The target was a type II toxin-antitoxin system YafO family toxin from Acinetobacter.

Target sequence: MLIYKQASRNREHPAPSRNVQERDQPASEYFGRDRFDKFSKNAQKEEIQHVHLRQEDSIWEDEEGYGYAQWHCTSDSYLVYSYFKYKNDHYYYLIEFFGESAHSLYEKKTEKFIQCAKDFRFKKLKELENNNDKLR

Starting minibinder sequence: MSEEEEKENLRIEGIFHRITRYLMRVYGLNSEEALELAVELLKELPGENSKESIEEIDENARKFRERLRRP

Modelled complex:
């Protein structure tokens, strides 16, 4: 299980908004566009995300060598994850990695991703509720 | 360890393996360099990380390193 958490209540989760990504360069030289699923309402409800990873043929810099805005840093390699919030904590779950052909492969597996994310979220919420009861 | 937990561990180890091989191919890294980079990338993905999430990433990387050393 992979979990990511941010304590700041003013930061965007699970990823910067499109407007921010169109303005700012990526925070990492390896990760580019980071977006929610656009086509499946069930994937959107489960907050399925994918982030593009830099590939050998990626062009993420202009002719002068300055990096493009994060939204324009695209590839055919995806790291697929899901997100949920519990109280003030943010949880990220690693689902799948496509090293190539991600655009064509992603939609074929969306139902699997949804189930994977649901199973993790339910298990993790149960663990978190039990821990909170003990602290009381 | 339950059958469900073992299946999840194998899934996560498989993802680590594929990311590591990807980094070896794309950046010309050896397996140890690629695994170290994979670990750092997974820790960077959400920005700030909890101690629990970092520990889980480290544990999965440790398991994968043991598999890399086996013939």
């Amino acid at each position: 299980m992979l979990i990511y958490k941010q304590a700041s209540r003013n930061r965007e989760h699970p990823a910067p908004s499109r407007n921010v990504q169109e303005r700012d360069q990526p925070a990492s030289e390896y990760f580019g566009r980071d977006r929610f699923d656009k086509f499946s309402k069930n994937a959107q409800k489960e907050e399925i995300q994918h982030v593009h990873l830099r590939q050998e043929d990626s062009i993420w810099e202009d002719e002068e060598g300055y990096g493009y805005a994060q939204w324009h840093c695209t590839s055919d390699s995806y790291l697929v994850y899901s997100y949920f919030k519990y109280k003030n904590d943010h949880y990220y779950y690693l689902i799948e990695f496509f090293g190539e052909s991600a655009h064509s492969l992603y939609e074929k597996k969306t139902e699997k991703f949804i189930q994977c994310a649901k199973d993790f979220r339910f298990k993790k919420l149960k663990e978190l509720e039990n821990n909170n009861d003990k602290l009381r | 360890m339950s059958e469900e937990e073992e299946k999840e561990n194998l899934r996560i180890e498989g993802i680590f393996h594929r990311i590591t091989r990807y980094l070896m191919r794309v950046y010309g890294l050896n397996s140890e360099e690629a695994l170290e980079l994979a670990v750092e990338l997974l820790k960077e993905l959400p920005g700030e990380n909890s101690k629990e999430s970092i520990e889980e990433i480290d544990e999965n990387a440790r398991k994968f390193r043991e598999r890399l050393r086996r013939p």

Every structure and effect reported here was computed by a predictive model, not measured.

The first trial made the binder replacements R11Q+L42D. Arg11, in helix 1, had rested against target Tyr93 and hydrogen-bonded to it and to the backbone of target Leu94 and Ile95, while Leu42, in helix 2, had touched target Leu94. The variant came out far behind in the prediction, so the starting design remained the template, the best design so far. No binding position was reliably predicted. Glutamine probably could not reproduce arginine's reach, and aspartate would have put charge against a hydrophobic side chain.

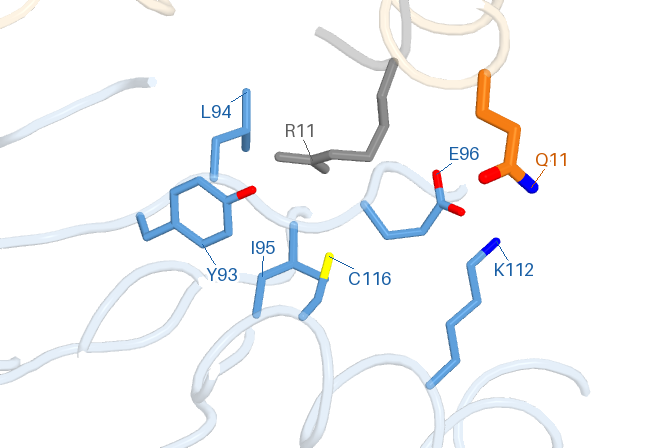
R11Q overlaid on the template's pose near target Tyr93, Leu94 and Ile95, with the old side chain gray, the new one orange and target residues blue. Here and below, any dashes link polar atoms that lie close in one sampled model; only those that persist from model to model count as bonds in the text.

The second trial, E52L, replaced a helix 3 glutamate that only grazed target Lys124. This put the design far behind, with its placement uncertain. Loss of charge attraction may have contributed, although so slight a contact hardly explained the size of the effect.

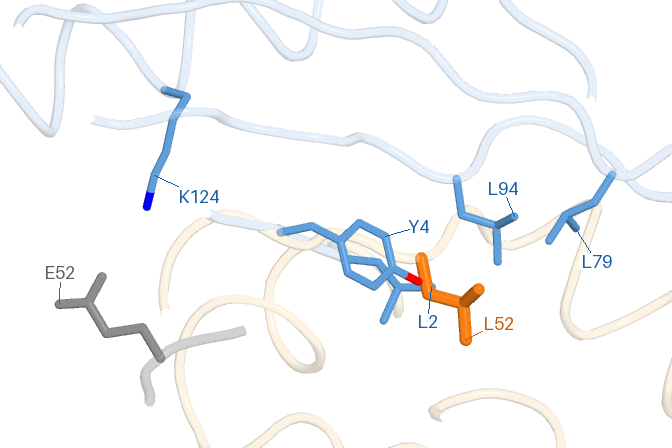
E52L overlaid on the template's pose, with target Leu2, Tyr4 and Lys124.

In R18V+L42K, binder Arg18 had formed a salt bridge with target Glu96 and a hydrogen bond to the backbone of target Phe97, and binder Leu42 had met target Leu94. The pair came out behind and could not be placed reliably. Valine's side chain can form neither polar bond, and lysine likely suited the leucine contact poorly.

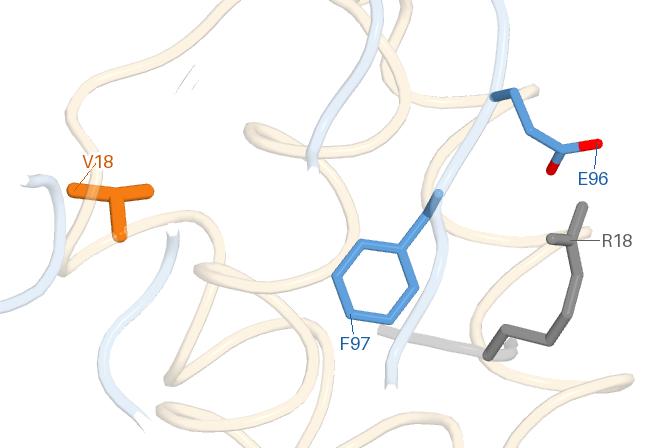
R18V on the template's pose, beside target Glu96 and Phe97.

R18F+L37E+E48L changed the same arginine, along with Leu37, which lay against target Tyr30, and loop residue Glu48, which brushed target Gln6, Ala7 and Ser8. The prediction left this variant far behind, without a dependable pose. Removing the salt bridge or bringing charge to the tyrosine ring could each have been responsible.

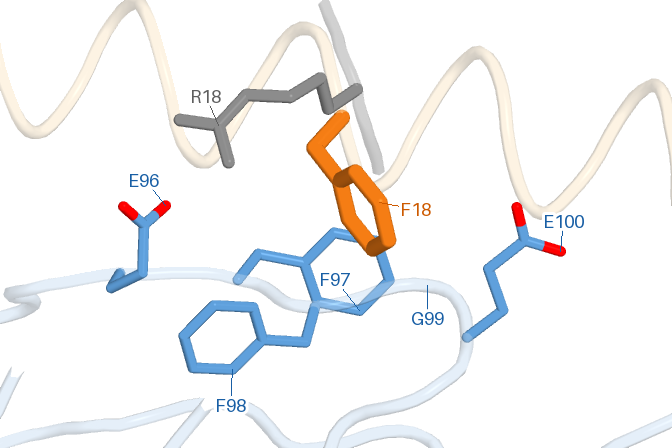
R18F on the template's pose, along target Glu96 through Glu100.

E8D+Y27W altered both ends of helix 1, where Glu8 had touched and hydrogen-bonded to target Tyr93 and Tyr27 had leaned on target Tyr30. The design came out far behind, and its contacts were unresolved. Aspartate may have been too short for the hydrogen bond, or tryptophan too bulky for its site.

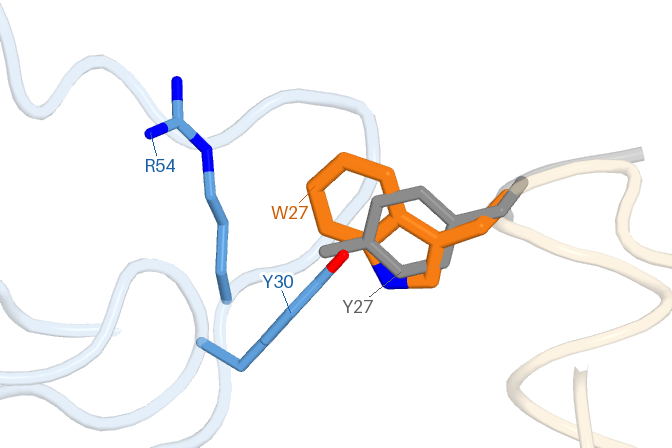
Y27W with target Tyr30 and Arg54.

E5R+E48N+E52Y replaced three peripheral glutamates, lightly in contact with target Lys123, Gln6 through Ser8, and Lys124, respectively. It fell far behind in the prediction, with no settled binding position. The loss of binder Glu52 might have sufficed, given the E52L result, though the overall charge also became more positive.

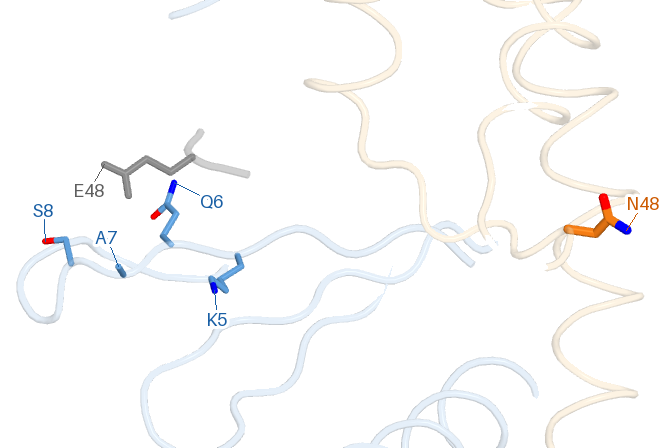
E48N overlaid on the template's pose near target Lys5 through Ser8.

In V26N+K43R, binder Val26 had packed against target Gln55 and Glu56, whereas binder Lys43 had no consistent partner. This variant came out behind. Its pose was uncertain, but the loss of valine's nonpolar packing seemed a likelier cause than the exchange of one basic residue for another.

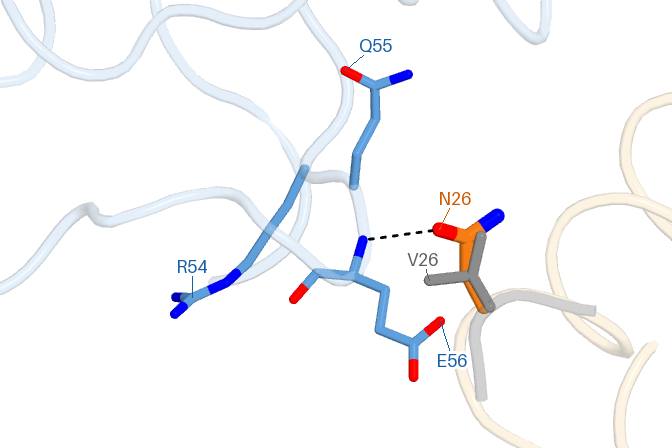
V26N beside target Arg54, Gln55 and Glu56.

P46A+E56K replaced a helix 2 proline resting on target Tyr92 and a helix 3 glutamate skimming target Met1, Leu2 and Ile3. The pair came out ahead in the prediction and became the template. Ala46 scarcely reached target Tyr92 and Lys56 held no lasting contact, but the binder shifted and its Glu8 gained a salt bridge to target Lys123. The benefit may have come from this repositioning, which could not be assigned to either replacement alone.

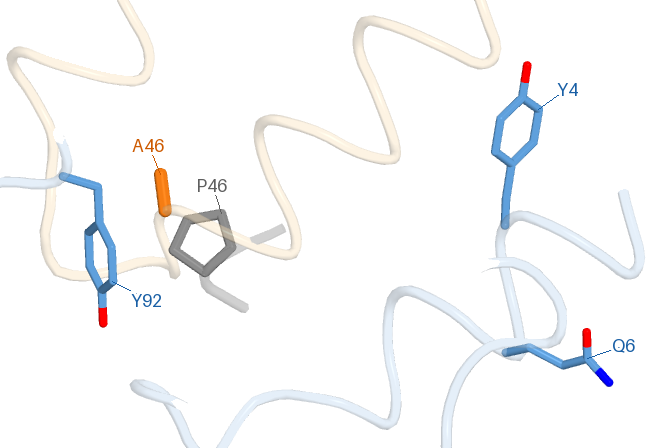
P46A with target Tyr4, Gln6 and Tyr92.

E36R+A46Q changed binder Glu36, which had no regular target contact, and the new alanine at the edge of target Tyr92. The result lay far behind the template. Arg36 found no steady partner and Gln46 packed against target Tyr92, but binder Glu8 and Arg25 lost their salt bridges to target Lys123 and Glu56, and binder Tyr22 lost its packing against target Ser77. A local gain apparently came at the expense of the wider fit.

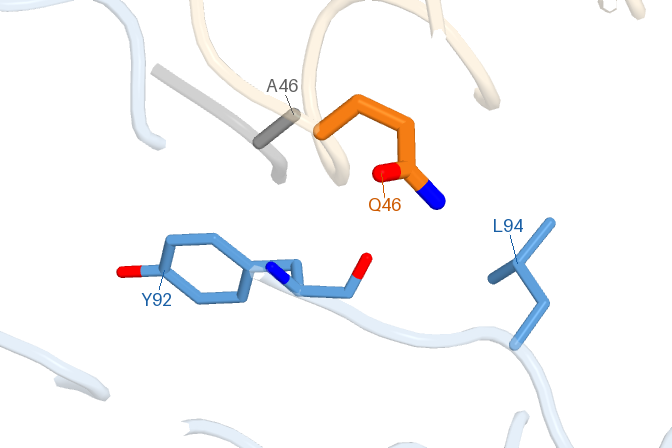
A46Q near target Tyr92 and Leu94.

R25L+L45M+E52N involved Arg25, paired with target Glu56; Leu45, lying against target Tyr81; and Glu52, now salt-bridged to target Lys124 though close to the like charge of target Glu127. The variant came out far behind and lacked a reliable pose. Giving up both salt bridges was a plausible cause, although an effect of methionine could not be excluded.

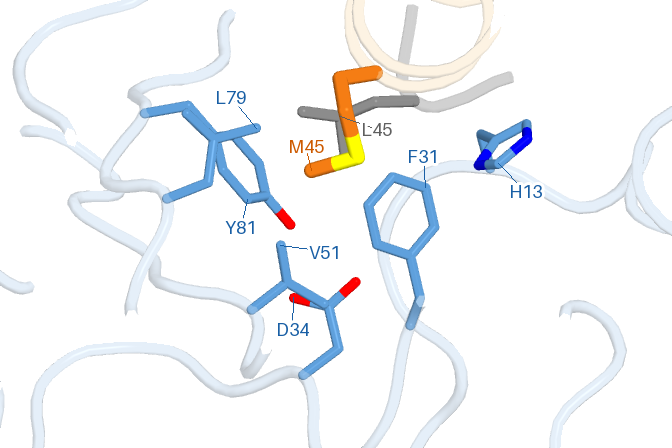
L45M on the template's pose, among target Phe31, Leu79 and Tyr81.

Y22F removed a single hydroxyl from helix 1. Tyr22 had nestled among target Leu53, Ser77, Phe97 and Gly99, hydrogen-bonding to that serine and to the backbone of target Arg54. Phenylalanine came out ahead in the prediction and was carried forward. Its ring kept the same packing partners and added target Gln55. As the pose shifted, binder Arg25 gained a hydrogen bond to the backbone of target Gly99, while binder Ser50 lost one to that of target His90. The site seemed to reward the ring itself, perhaps because the hydroxyl's bonds did not repay the cost of burying it.

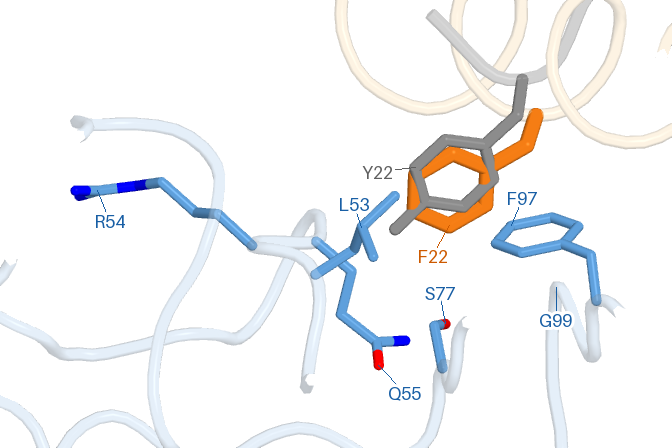
Y22F among target Leu53, Gln55, Ser77, Phe97 and Gly99.

In R18Y+L37I+A46L, the original binder residues had respectively formed a salt bridge with target Glu96, packed against target Tyr30 and brushed target Tyr4 and Lys5. The prediction placed the combination far behind. No clear pose emerged, and loss of the Arg18 salt bridge was again a candidate explanation, though not an isolated one.

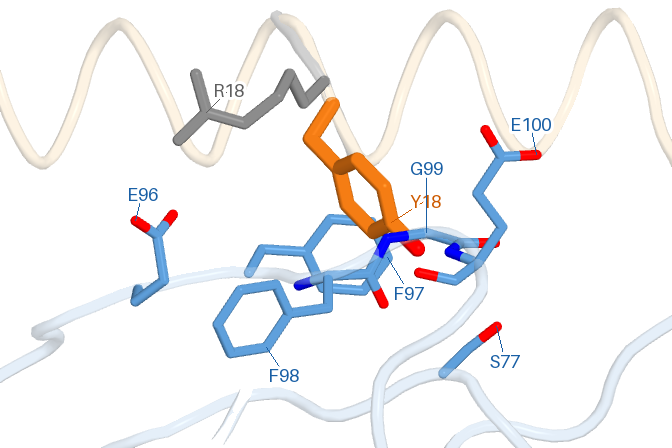
R18Y overlaid on the template's pose near target Glu96 and Phe97.

I15V+I19L+R25Y ran along helix 1, where Ile15 had covered target Leu94, Ile95 and Glu96, Ile19 had touched target Phe97, and Arg25 had bonded to target Glu56 and Gly99. This design also came out far behind, with an ill-defined position. Even conservative hydrophobic replacements may have spoiled a close fit, but the arginine's bonds were removed at the same time.

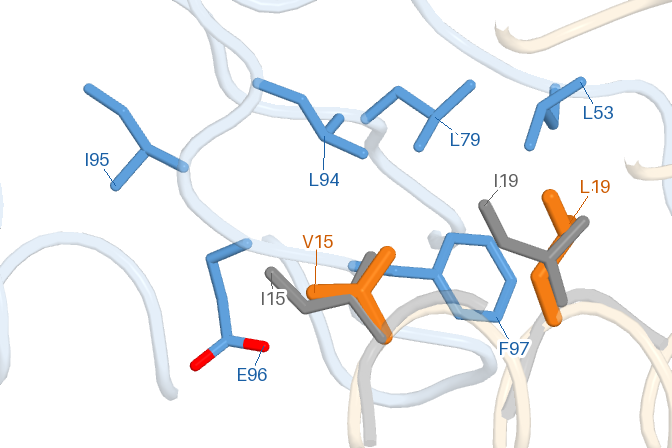
I15V+I19L facing target Leu94 through Phe97.

I15Y+L45Y put aromatic rings in place of that same Ile15 and of Leu45, which by then only grazed target Lys5 and Leu79. The variant finished far behind and could not be positioned with confidence. Tyrosine may have been too large or too polar, particularly at the closely packed position 15.

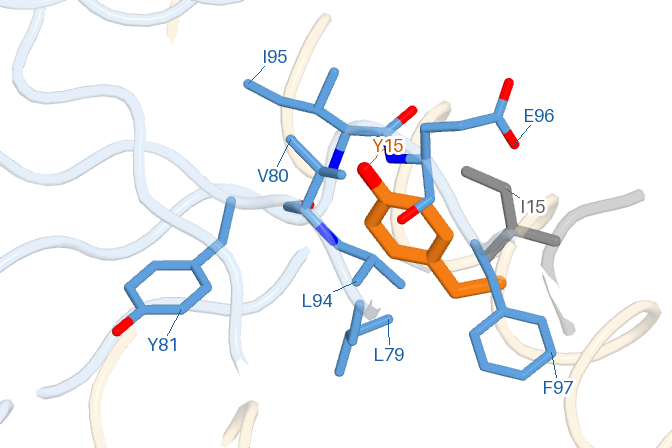
I15Y on the template's pose, with target Leu79, Tyr81 and Leu94 through Phe97.

I15H changed only the isoleucine lying over target Leu94, Ile95 and Glu96. It came out far behind in the prediction. Histidine still met target Leu94 and Glu96 and hydrogen-bonded to the backbone of target Ile95, and in the shifted pose binder Arg18 and Ile19 gained packing against target Phe97 and Leu79, respectively. These contacts did not explain the decline, which suggested that isoleucine's shape and nonpolar character mattered more than an added hydrogen bond.

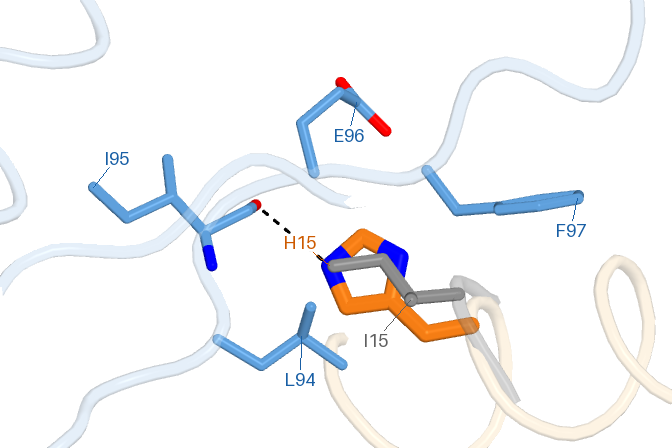
I15H beside target Leu94, Ile95, Glu96 and Phe97.

L41I+E55R+K56E changed Leu41, which rested on target Tyr30, and Glu55, which had no consistent partner, and restored glutamate in place of Lys56, which brushed target Met1. The combination came out ahead and became the template. Ile41 reached both target Tyr30 and Phe31, Arg55 made no lasting contact, and binder Glu56 hydrogen-bonded to the backbone of target Leu2. Binder Ile15 and Tyr27 lost packing against target Ile95 and Tyr30, respectively, and binder Glu52 lost its salt bridge to target Lys124. The new contacts presumably outweighed these losses, but no single replacement could be credited.

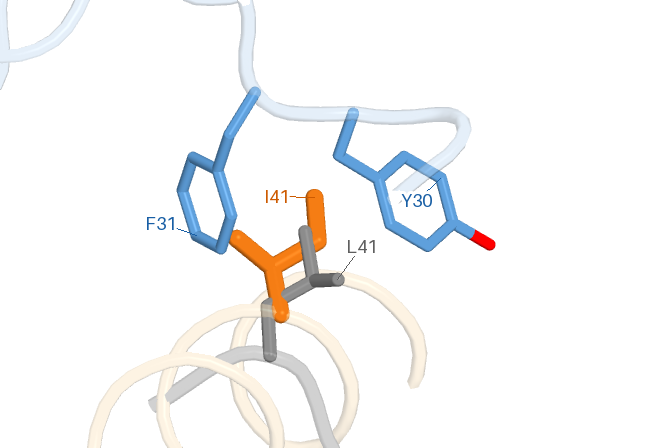
L41I against target Tyr30 and Phe31.

This last template was the best design overall. It differed from the start by Y22F+L41I+P46A+E55R and came out far ahead of it, with a confidently predicted interface.

Final sequence: MSEEEEKENLRIEGIFHRITRFLMRVYGLNSEEALELAVEILKELAGENSKESIREIDENARKFRERLRRP

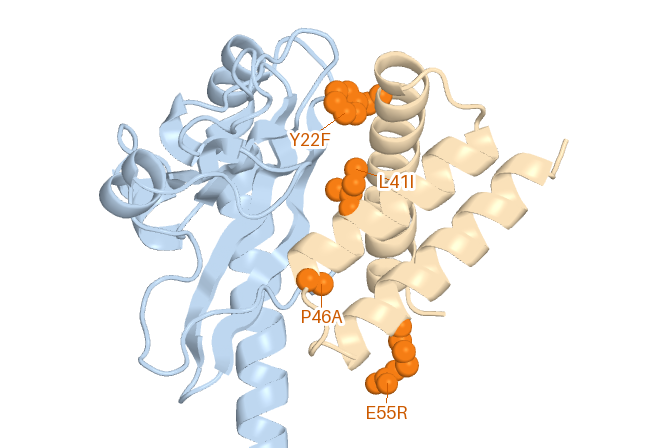
The final complex, with the target pale blue, the binder pale orange and side chains that differ from the start as orange spheres.

The predictions favored a binder whose first helix lay along the target strand from Tyr93 to Phe97. Long polar side chains at binder Glu8, Arg11 and Arg18 supplied hydrogen bonds, including several to the target backbone, while Ile15 and Ile19 supplied nonpolar packing. Phenylalanine was preferred to tyrosine at binder position 22, and binder Arg25 paired with target Glu56 and Glu100. On helix 2, aliphatic Leu37, Ile41 and Leu45 covered target Tyr30 and Phe31, and on helix 3, Ser53 and Glu56 bonded to the target's N-terminal backbone.

The clearest replacements to avoid were histidine at binder position 15 and leucine at 52, each unfavorable alone. The predictions also disfavored every combination that removed an interface arginine from the binder or introduced charge at its Leu37 or Leu42.